# Minibinder substitutions against an anaerobic ribonucleoside-triphosphate reductase-activating protein

The target is a bacterial anaerobic ribonucleoside-triphosphate reductase-activating protein.

Target sequence: MNYGAIKYCDIANGVGVRTSLFVSGCRVQCPGCFNGEAQDFSYGLPFTRETADEIVESLRPSYVRGLSLLGGDPMEPEHQSELLALCELVIRELPEKDVWCYTGYVYDRDLVPGGRRYVEGVTDALLDCIDVLVDGPFIEAEKDITLRFRGSANQRLIDLAKTRETGQICLWSDGPVFGTHAM

Starting minibinder: SEEAREREYEREQAFFKYLYDKFSEKYGAENFDEFLFENGLKWNFFERYFPDDELSDEEFREAMERFVERVL

This is the structural model for those sequences.
Amino acid sequence: MNYGAIKYCDIANGVGVRTSLFVSGCRVQCPGCFNGEAQDFSYGLPFTRETADEIVESLRPSYVRGLSLLGGDPMEPEHQSELLALCELVIRELPEKDVWCYTGYVYDRDLVPGGRRYVEGVTDALLDCIDVLVDGPFIEAEKDITLRFRGSANQRLIDLAKTRETGQICLWSDGPVFGTHAM
Amino acid sequence: SEEAREREYEREQAFFKYLYDKFSEKYGAENFDEFLFENGLKWNFFERYFPDDELSDEEFREAMERFVERVL
Repeated sequence: MNYGAIKYCDIANGVGVRTSLFVSGCRVQCPGCFNGEAQDFSYGLPFTRETADEIVESLRPSYVRGLSLLGGDPMEPEHQSELLALCELVIRELPEKDVWCYTGYVYDRDLVPGGRRYVEGVTDALLDCIDVLVDGPFIEAEKDITLRFRGSANQRLIDLAKTRETGQICLWSDGPVFGTHAM
Repeated sequence: SEEAREREYEREQAFFKYLYDKFSEKYGAENFDEFLFENGLKWNFFERYFPDDELSDEEFREAMERFVERVL
């Protein structure tokens, strides 16, 4: 697969300081999407073992919470096997780091057996590596700039470990609010 | 340039390492991520010093340390 960017020290795309991988290629076709380069599967650079090793090294510092997968759509079938390999490497080397994934697809429709982005023997393994799945397409009519880690009210932050364990959608919730009253 | 991007990355790492270390000393590490969520997106520290910042590494370190002490 190709990727458009890797953003280090990212605080915008998940909880904590993150390394964010922006894959190239998306078929979601969200209304009002102007990210034409991210839709192109050939855009950017080839994802290699060296790329994966650089991501792992960037995750090692104690202040880094984890890895975020986004860009085009990580759940496109062309991406899933390479992202699974990356996530397995991260879990093996750094089991304390989390994984967040952003998708325009819907978990319980598109990413289950028979779903349009379900890949037998791969999708379930990849989903088992993900701690929080932000699912659903961006919908301009439901845009809300006050939302944490999502752009529109239809999108969900899913606690995948709990959801897959219980068989019911469990939403991820924030920890306690913490502020120093500075800034 | 590639050198400028590497310098920005090194400075971002130094900032978050220093912030994390100082936050952890004062409050413990447990709530660092929530602290970043509540406060970090409002900060304009890097916008003031990037991309055309001509600070020496020492000047950057001093500005970083003053900023971190102020926000904690």

All structures and binding effects here are computed rather than measured, and could be mistaken.

## Step 1: Asp33Tyr + Glu34Asp

There is reason to expect that Asp33Tyr + Glu34Asp weakens binding. In the binder's second helix, Asp33 and Glu34 form salt bridges with target Arg65 and Arg148, respectively. Tyr33 still lies against target Val15 and Gly16 but has no charge, and the shorter Asp34 makes no lasting contact. Losing both bridges is a plausible cause, and the starting sequence remains the working design.

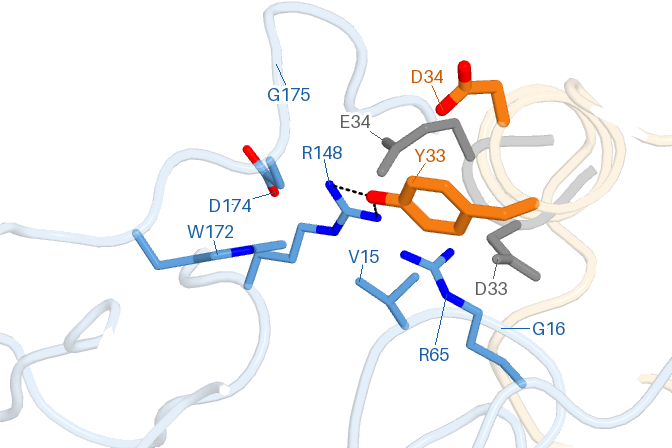
Asp33Tyr + Glu34Asp near target Val15, Gly16, Arg65 and Arg148, with old side chains in gray, new ones in orange and target residues in blue. Only one of the repeated predictions is pictured each time, with dashes for its possible hydrogen bonds; the description keeps to bonds found in a majority of the models.

## Step 2: Tyr9Glu + Glu34Phe + Leu36His + Val71Leu

When Tyr9Glu + Glu34Phe + Leu36His + Val71Leu is introduced into the working design, predicted binding declines sharply. The binder docks differently. Its residues 9 and 34 lose target Tyr8 and Arg148, while residue 36 moves from target Gly16 to Tyr8 and Cys9. Leu71, in the third helix, now meets target Ile11, Gly16 and Val17. No single substitution can be blamed for the rearrangement, and none is kept.

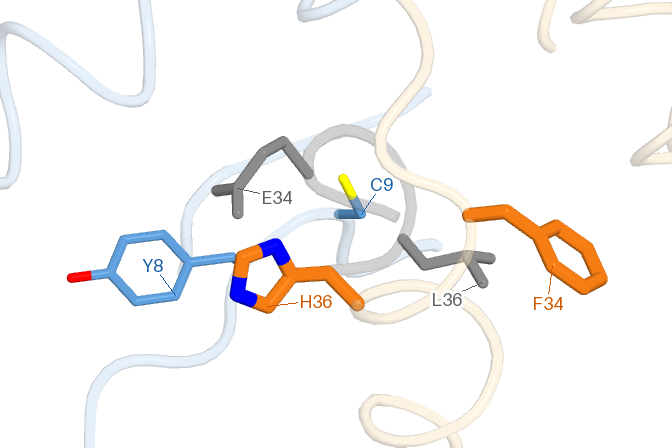
Leu36His and Glu34Phe with target Tyr8 and Cys9, the old binder laid onto the new pose.

## Step 3: Asp33Phe + Phe37Tyr + Glu38Leu

Following Asp33Phe + Phe37Tyr + Glu38Leu, the binder is predicted to hold the target less tightly. The pose shifts, and Tyr37 adds hydrogen bonds to target Asp174 and the backbone of Arg148. Phe33 spreads over target Gly16 and residues 63 to 65, while Leu38 only grazes the surface. As in step 1, both salt bridges disappear, which may outweigh the new contacts. The set is dropped.

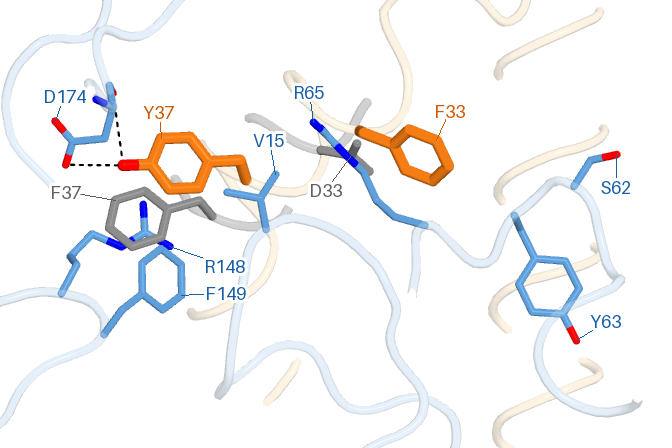
Asp33Phe and Phe37Tyr with target Tyr63, Arg65, Arg148, Phe149 and Asp174.

## Step 4: Tyr9Glu + Gln13Val + Lys17Thr + Leu41Arg

With the working design as the baseline, Tyr9Glu + Gln13Val + Lys17Thr + Leu41Arg lowers predicted affinity. Glu9 still meets target Tyr8, and residue 13 stays peripheral. Lys17, in the first helix, rests against target Tyr63, which the short Thr17 hardly reaches. Leu41 covers target Ile11 and Ala12, whereas charged Arg41 only brushes Ile11. Thinner nonpolar contact may explain the decline, and the working design stands.

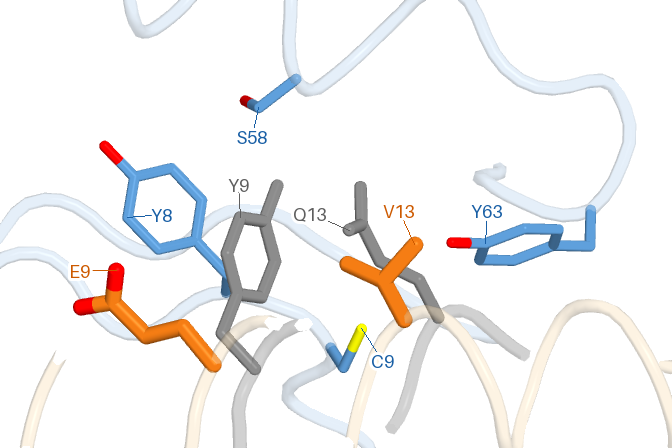
Tyr9Glu and Gln13Val beside target Tyr8, Cys9 and Tyr63.

## Step 5: Tyr20Val + Val71Ile

For the Tyr20Val + Val71Ile variant, we'd expect binding to be much weaker than the working design's. No reliable bound structure emerges, so the pair is discarded. Binder Tyr20 normally lies against target Ser62 and Tyr63, while Val71 has no persistent contact. Exchanging that broad ring for a small, branched side chain is the likelier cause, though it is not isolated.

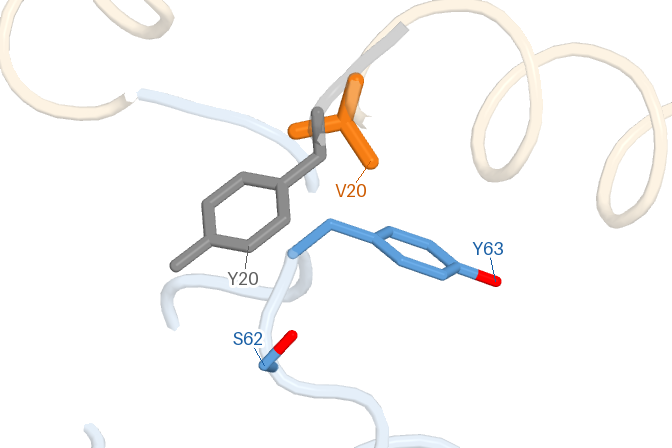
Tyr20Val next to target Ser62 and Tyr63.

## Step 6: Phe16Asn + Phe32Trp

Phe16Asn + Phe32Trp: a much worse binder, by prediction. The model cannot place it with confidence, and it is set aside. Binder Phe16 sits among target Cys9, Ile11, Val17 and Tyr63, a largely nonpolar patch that a small, polar asparagine should cover poorly. Phe32 lies at the edge of the same patch, where tryptophan could add crowding.

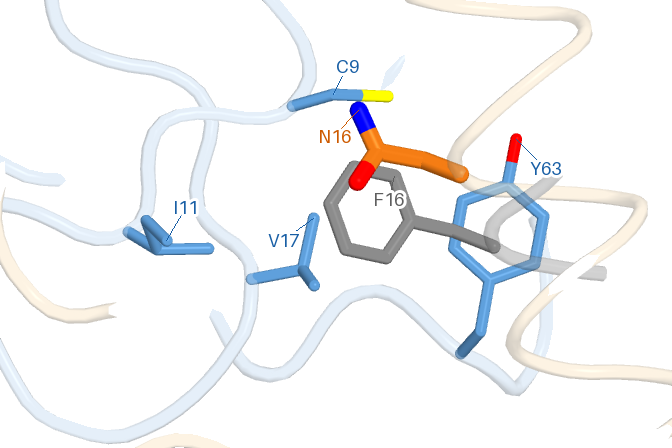
Phe16Asn among target Cys9, Ile11, Val17 and Tyr63.

## Step 7: Tyr9Arg + Tyr20Val + Phe32Trp

There is reason to expect that Tyr9Arg + Tyr20Val + Phe32Trp makes binding far weaker. Again there is no dependable pose, and nothing is carried forward. Tyr20Val and Phe32Trp have each appeared in a variant with this result, so little can be inferred about arginine replacing the binder's Tyr9 beside target Tyr8.

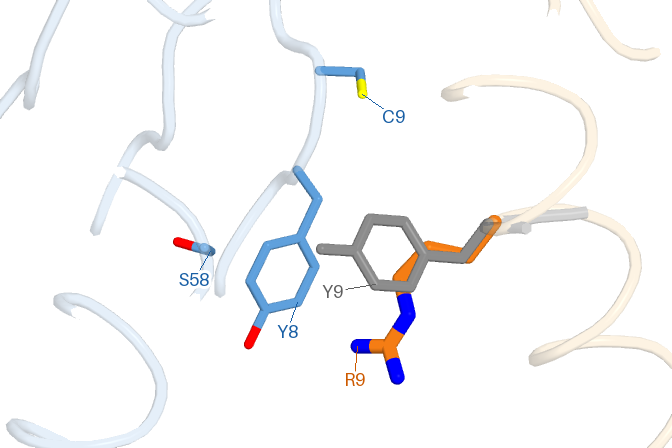
Tyr9Arg near target Tyr8, Cys9 and Ser58.

## Step 8: Tyr20Met + Trp43Gly

When Tyr20Met + Trp43Gly is introduced, modelled binding declines. Met20 preserves the contacts with target Ser62 and Tyr63, perhaps because it reaches farther than valine. Trp43 has no regular target contact, but glycine tends to loosen a helix. That could explain why binder Phe37 loses target Phe149 and binder Leu41 loses target Ile11 and Ala12, although binder Phe45 picks up Ile11. The pair is not retained.

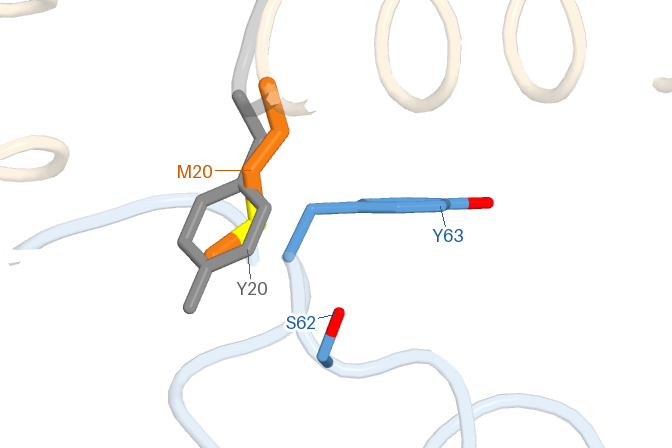
Tyr20Met against target Ser62 and Tyr63.

## Step 9: Lys17Met + Tyr20Leu + Phe23Val + Leu41Tyr

Following Lys17Met + Tyr20Leu + Phe23Val + Leu41Tyr, the binder is expected to bind far less tightly. It has no trustworthy pose, so the new contacts cannot be read. The set alters two binder residues touching target Tyr63, Lys17 and Tyr20, and puts a ring where Leu41 meets target Ile11 and Ala12. Any of these, or shrinking Phe23, could contribute. The working design is unchanged.

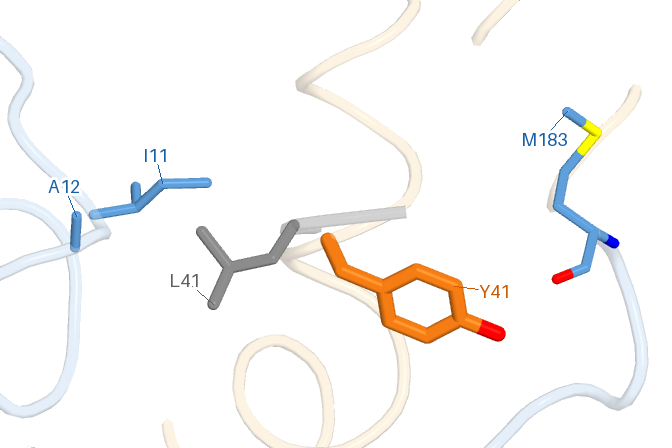
Leu41Tyr near target Ile11, Ala12 and Met183, the variant laid onto the earlier design's pose.

## Step 10: Glu34Arg + Leu36Val

Against the working design, Glu34Arg + Leu36Val raises predicted affinity. Residue 34 gives up its salt bridge with target Arg148. Arginine, a long hydrogen-bond donor, instead engages the backbone of target Asp174, Gly175 and Pro176 and rests against Phe178. Val36 touches target Ile11 and Val17 as well as Gly16, the only partner of Leu36, and binder Phe32 settles against target Tyr63.

Either substitution could drive the gain, but the original bridge from residue 34 appears replaceable. This variant becomes the working design.

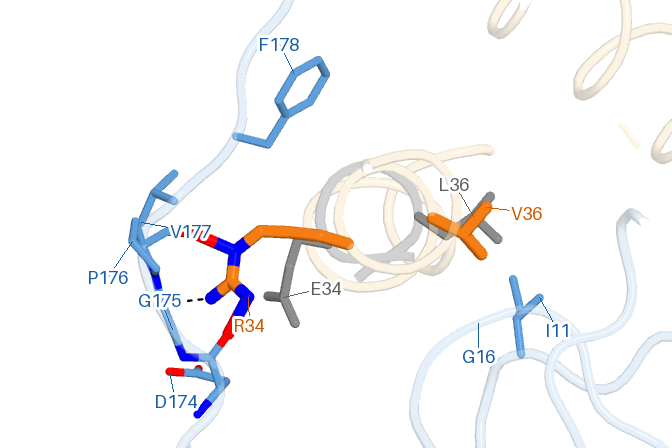
Glu34Arg + Leu36Val with target Ile11, Gly16, Asp174, Gly175, Pro176 and Phe178.

## Step 11: Lys17Trp + Val36Trp + Arg70Leu

For Lys17Trp + Val36Trp + Arg70Leu, we'd expect binding to be far weaker than the working design's. No convincing complex forms in the model, and the set is dropped. Val36 fits against target Ile11, Gly16 and Val17, where tryptophan may be too bulky. Trp17 could also disturb the contact with target Tyr63, while Arg70 lies outside the interface.

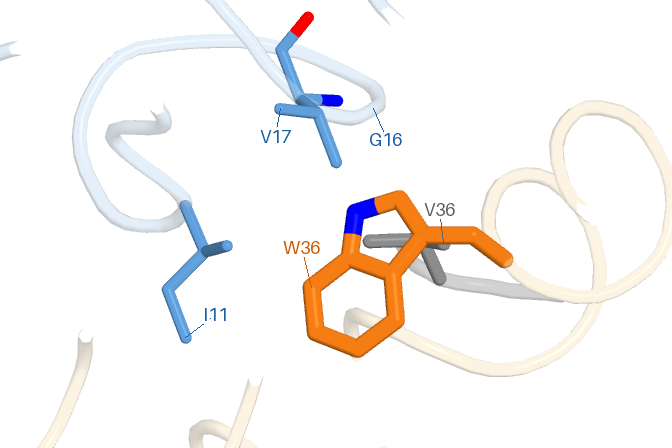
Val36Trp beside target Ile11, Gly16 and Val17.

## Step 12: Tyr9Arg + Gln13Glu + Phe37Gln + Glu54Asn

Tyr9Arg + Gln13Glu + Phe37Gln + Glu54Asn: a better binder, according to the prediction. Arg9 maintains contact with target Tyr8, Glu13 stays marginal, and Asn54 sits in a loop off the interface. Phe37 touches target Val15, Arg148, Phe149 and Asp174, but Gln37 keeps only Phe149. The contacts do not explain the improvement, though a polar side chain may suit this partly charged area. All four substitutions enter the working design.

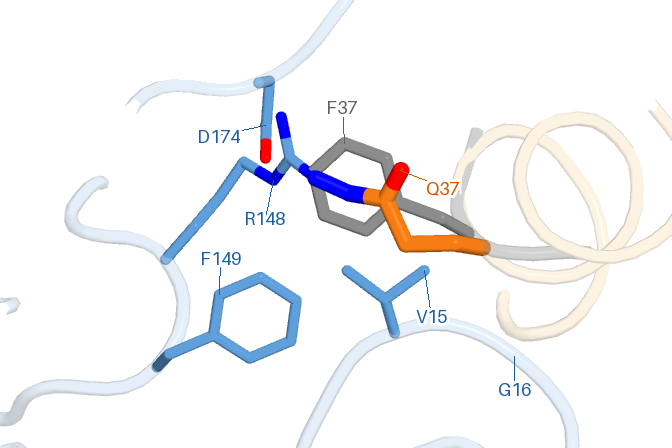
Phe37Gln near target Val15, Gly16, Arg148, Phe149 and Asp174.

## Step 13: Arg9Trp + Tyr27Val + Asn31Met

There is reason to expect that Arg9Trp + Tyr27Val + Asn31Met weakens binding. Trp9 still meets target Tyr8. However, Val27 lacks the tyrosine's contacts with target Phe178 and Thr180, and Met31 lacks the asparagine's contact with Phe178. Binder Phe23 and Phe35 also leave that ring, and binder Arg34 loses a salt bridge with target Asp174. A looser hold on this target loop probably matters, and the set is not kept.

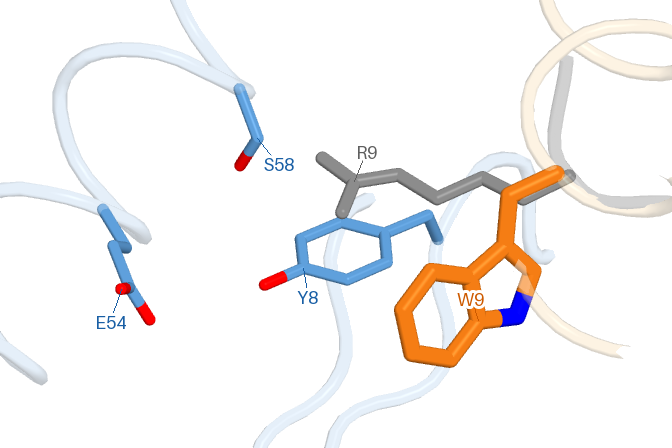
Arg9Trp near target Tyr8, Glu54 and Ser58.

## Step 14: Glu12Ala + Gly40Leu + Glu47Ile

When Glu12Ala + Gly40Leu + Glu47Ile is introduced, predicted binding improves. Binder Ala12 keeps the contact with target Cys9 without carrying a charge. Leu40 presses against target Ile11, which glycine only skims, and Ile47 just reaches it. Binder Trp43 joins them as Leu41 withdraws. Better burial of Ile11, and perhaps a steadier helix, may outweigh the lost bridge between binder Arg34 and target Asp174. The working design takes all three substitutions.

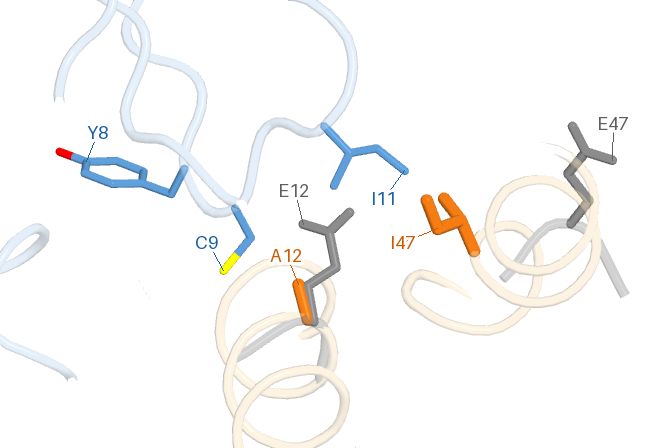
Glu12Ala and Glu47Ile with target Tyr8, Cys9 and Ile11.

## Step 15: Arg9Tyr + Lys17Leu

Following Arg9Tyr + Lys17Leu, the binder is predicted to bind much less tightly. The two positions still touch target Tyr8 and Tyr63, respectively. Elsewhere, binder Val36 loses target Gly16 and binder Trp43 loses target Ile11. These modest changes do not readily explain so large a drop, and the pair is discarded.

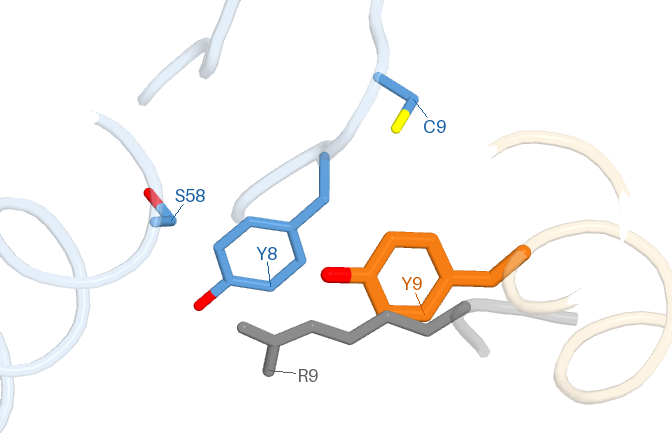
Arg9Tyr near target Tyr8, Cys9 and Ser58.

## The resulting design

The best design combines the substitutions from steps 10, 12 and 14. It is predicted to bind far better than the start, with a confidently modelled interface.

Final sequence: SEEARERERERAEAFFKYLYDKFSEKYGAENFDRFVQENLLKWNFFIRYFPDDNLSDEEFREAMERFVERVL

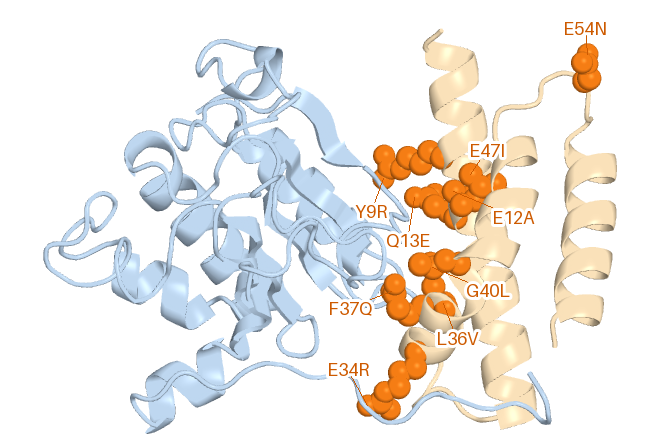
The whole final complex, with the target in pale blue, the binder in pale orange and side chains that differ from the start as orange spheres.

## What this target wants from a binder

Because substitutions always came in groups, these preferences are inferences. The predictions favor nonpolar cover over target Cys9, Ile11, Val17 and Tyr63. The binder supplies this with aromatic Phe16, Tyr20 and Phe32, a compact Val36, and Leu40 and Trp43 against target Ile11. They also favor Lys17 beside target Tyr63, since every variant replacing it fares worse.

Around target Phe178 and Thr180, the predictions favor keeping the binder's Phe23, Tyr27, Asn31 and Phe35. Nearby, the preferred chemistry is polar. Binder Asp33 pairs with target Arg65, and Arg34 rests on target Gly175. In the final model, binder Gln37 hydrogen-bonds to the backbone of target Gly16, and binder Glu38 pairs with target Arg148, despite the like charge of target Asp174 close by.

The predictions argue against smaller or polar replacements at binder positions 16 and 20, uncharged rings at 33, tryptophan at 32 or 36, and glycine at 43. They also warn against judging a substitution by added contacts alone, since Tyr37 gains hydrogen bonds in a less favored design while Gln37 gives up contacts in a more favored one.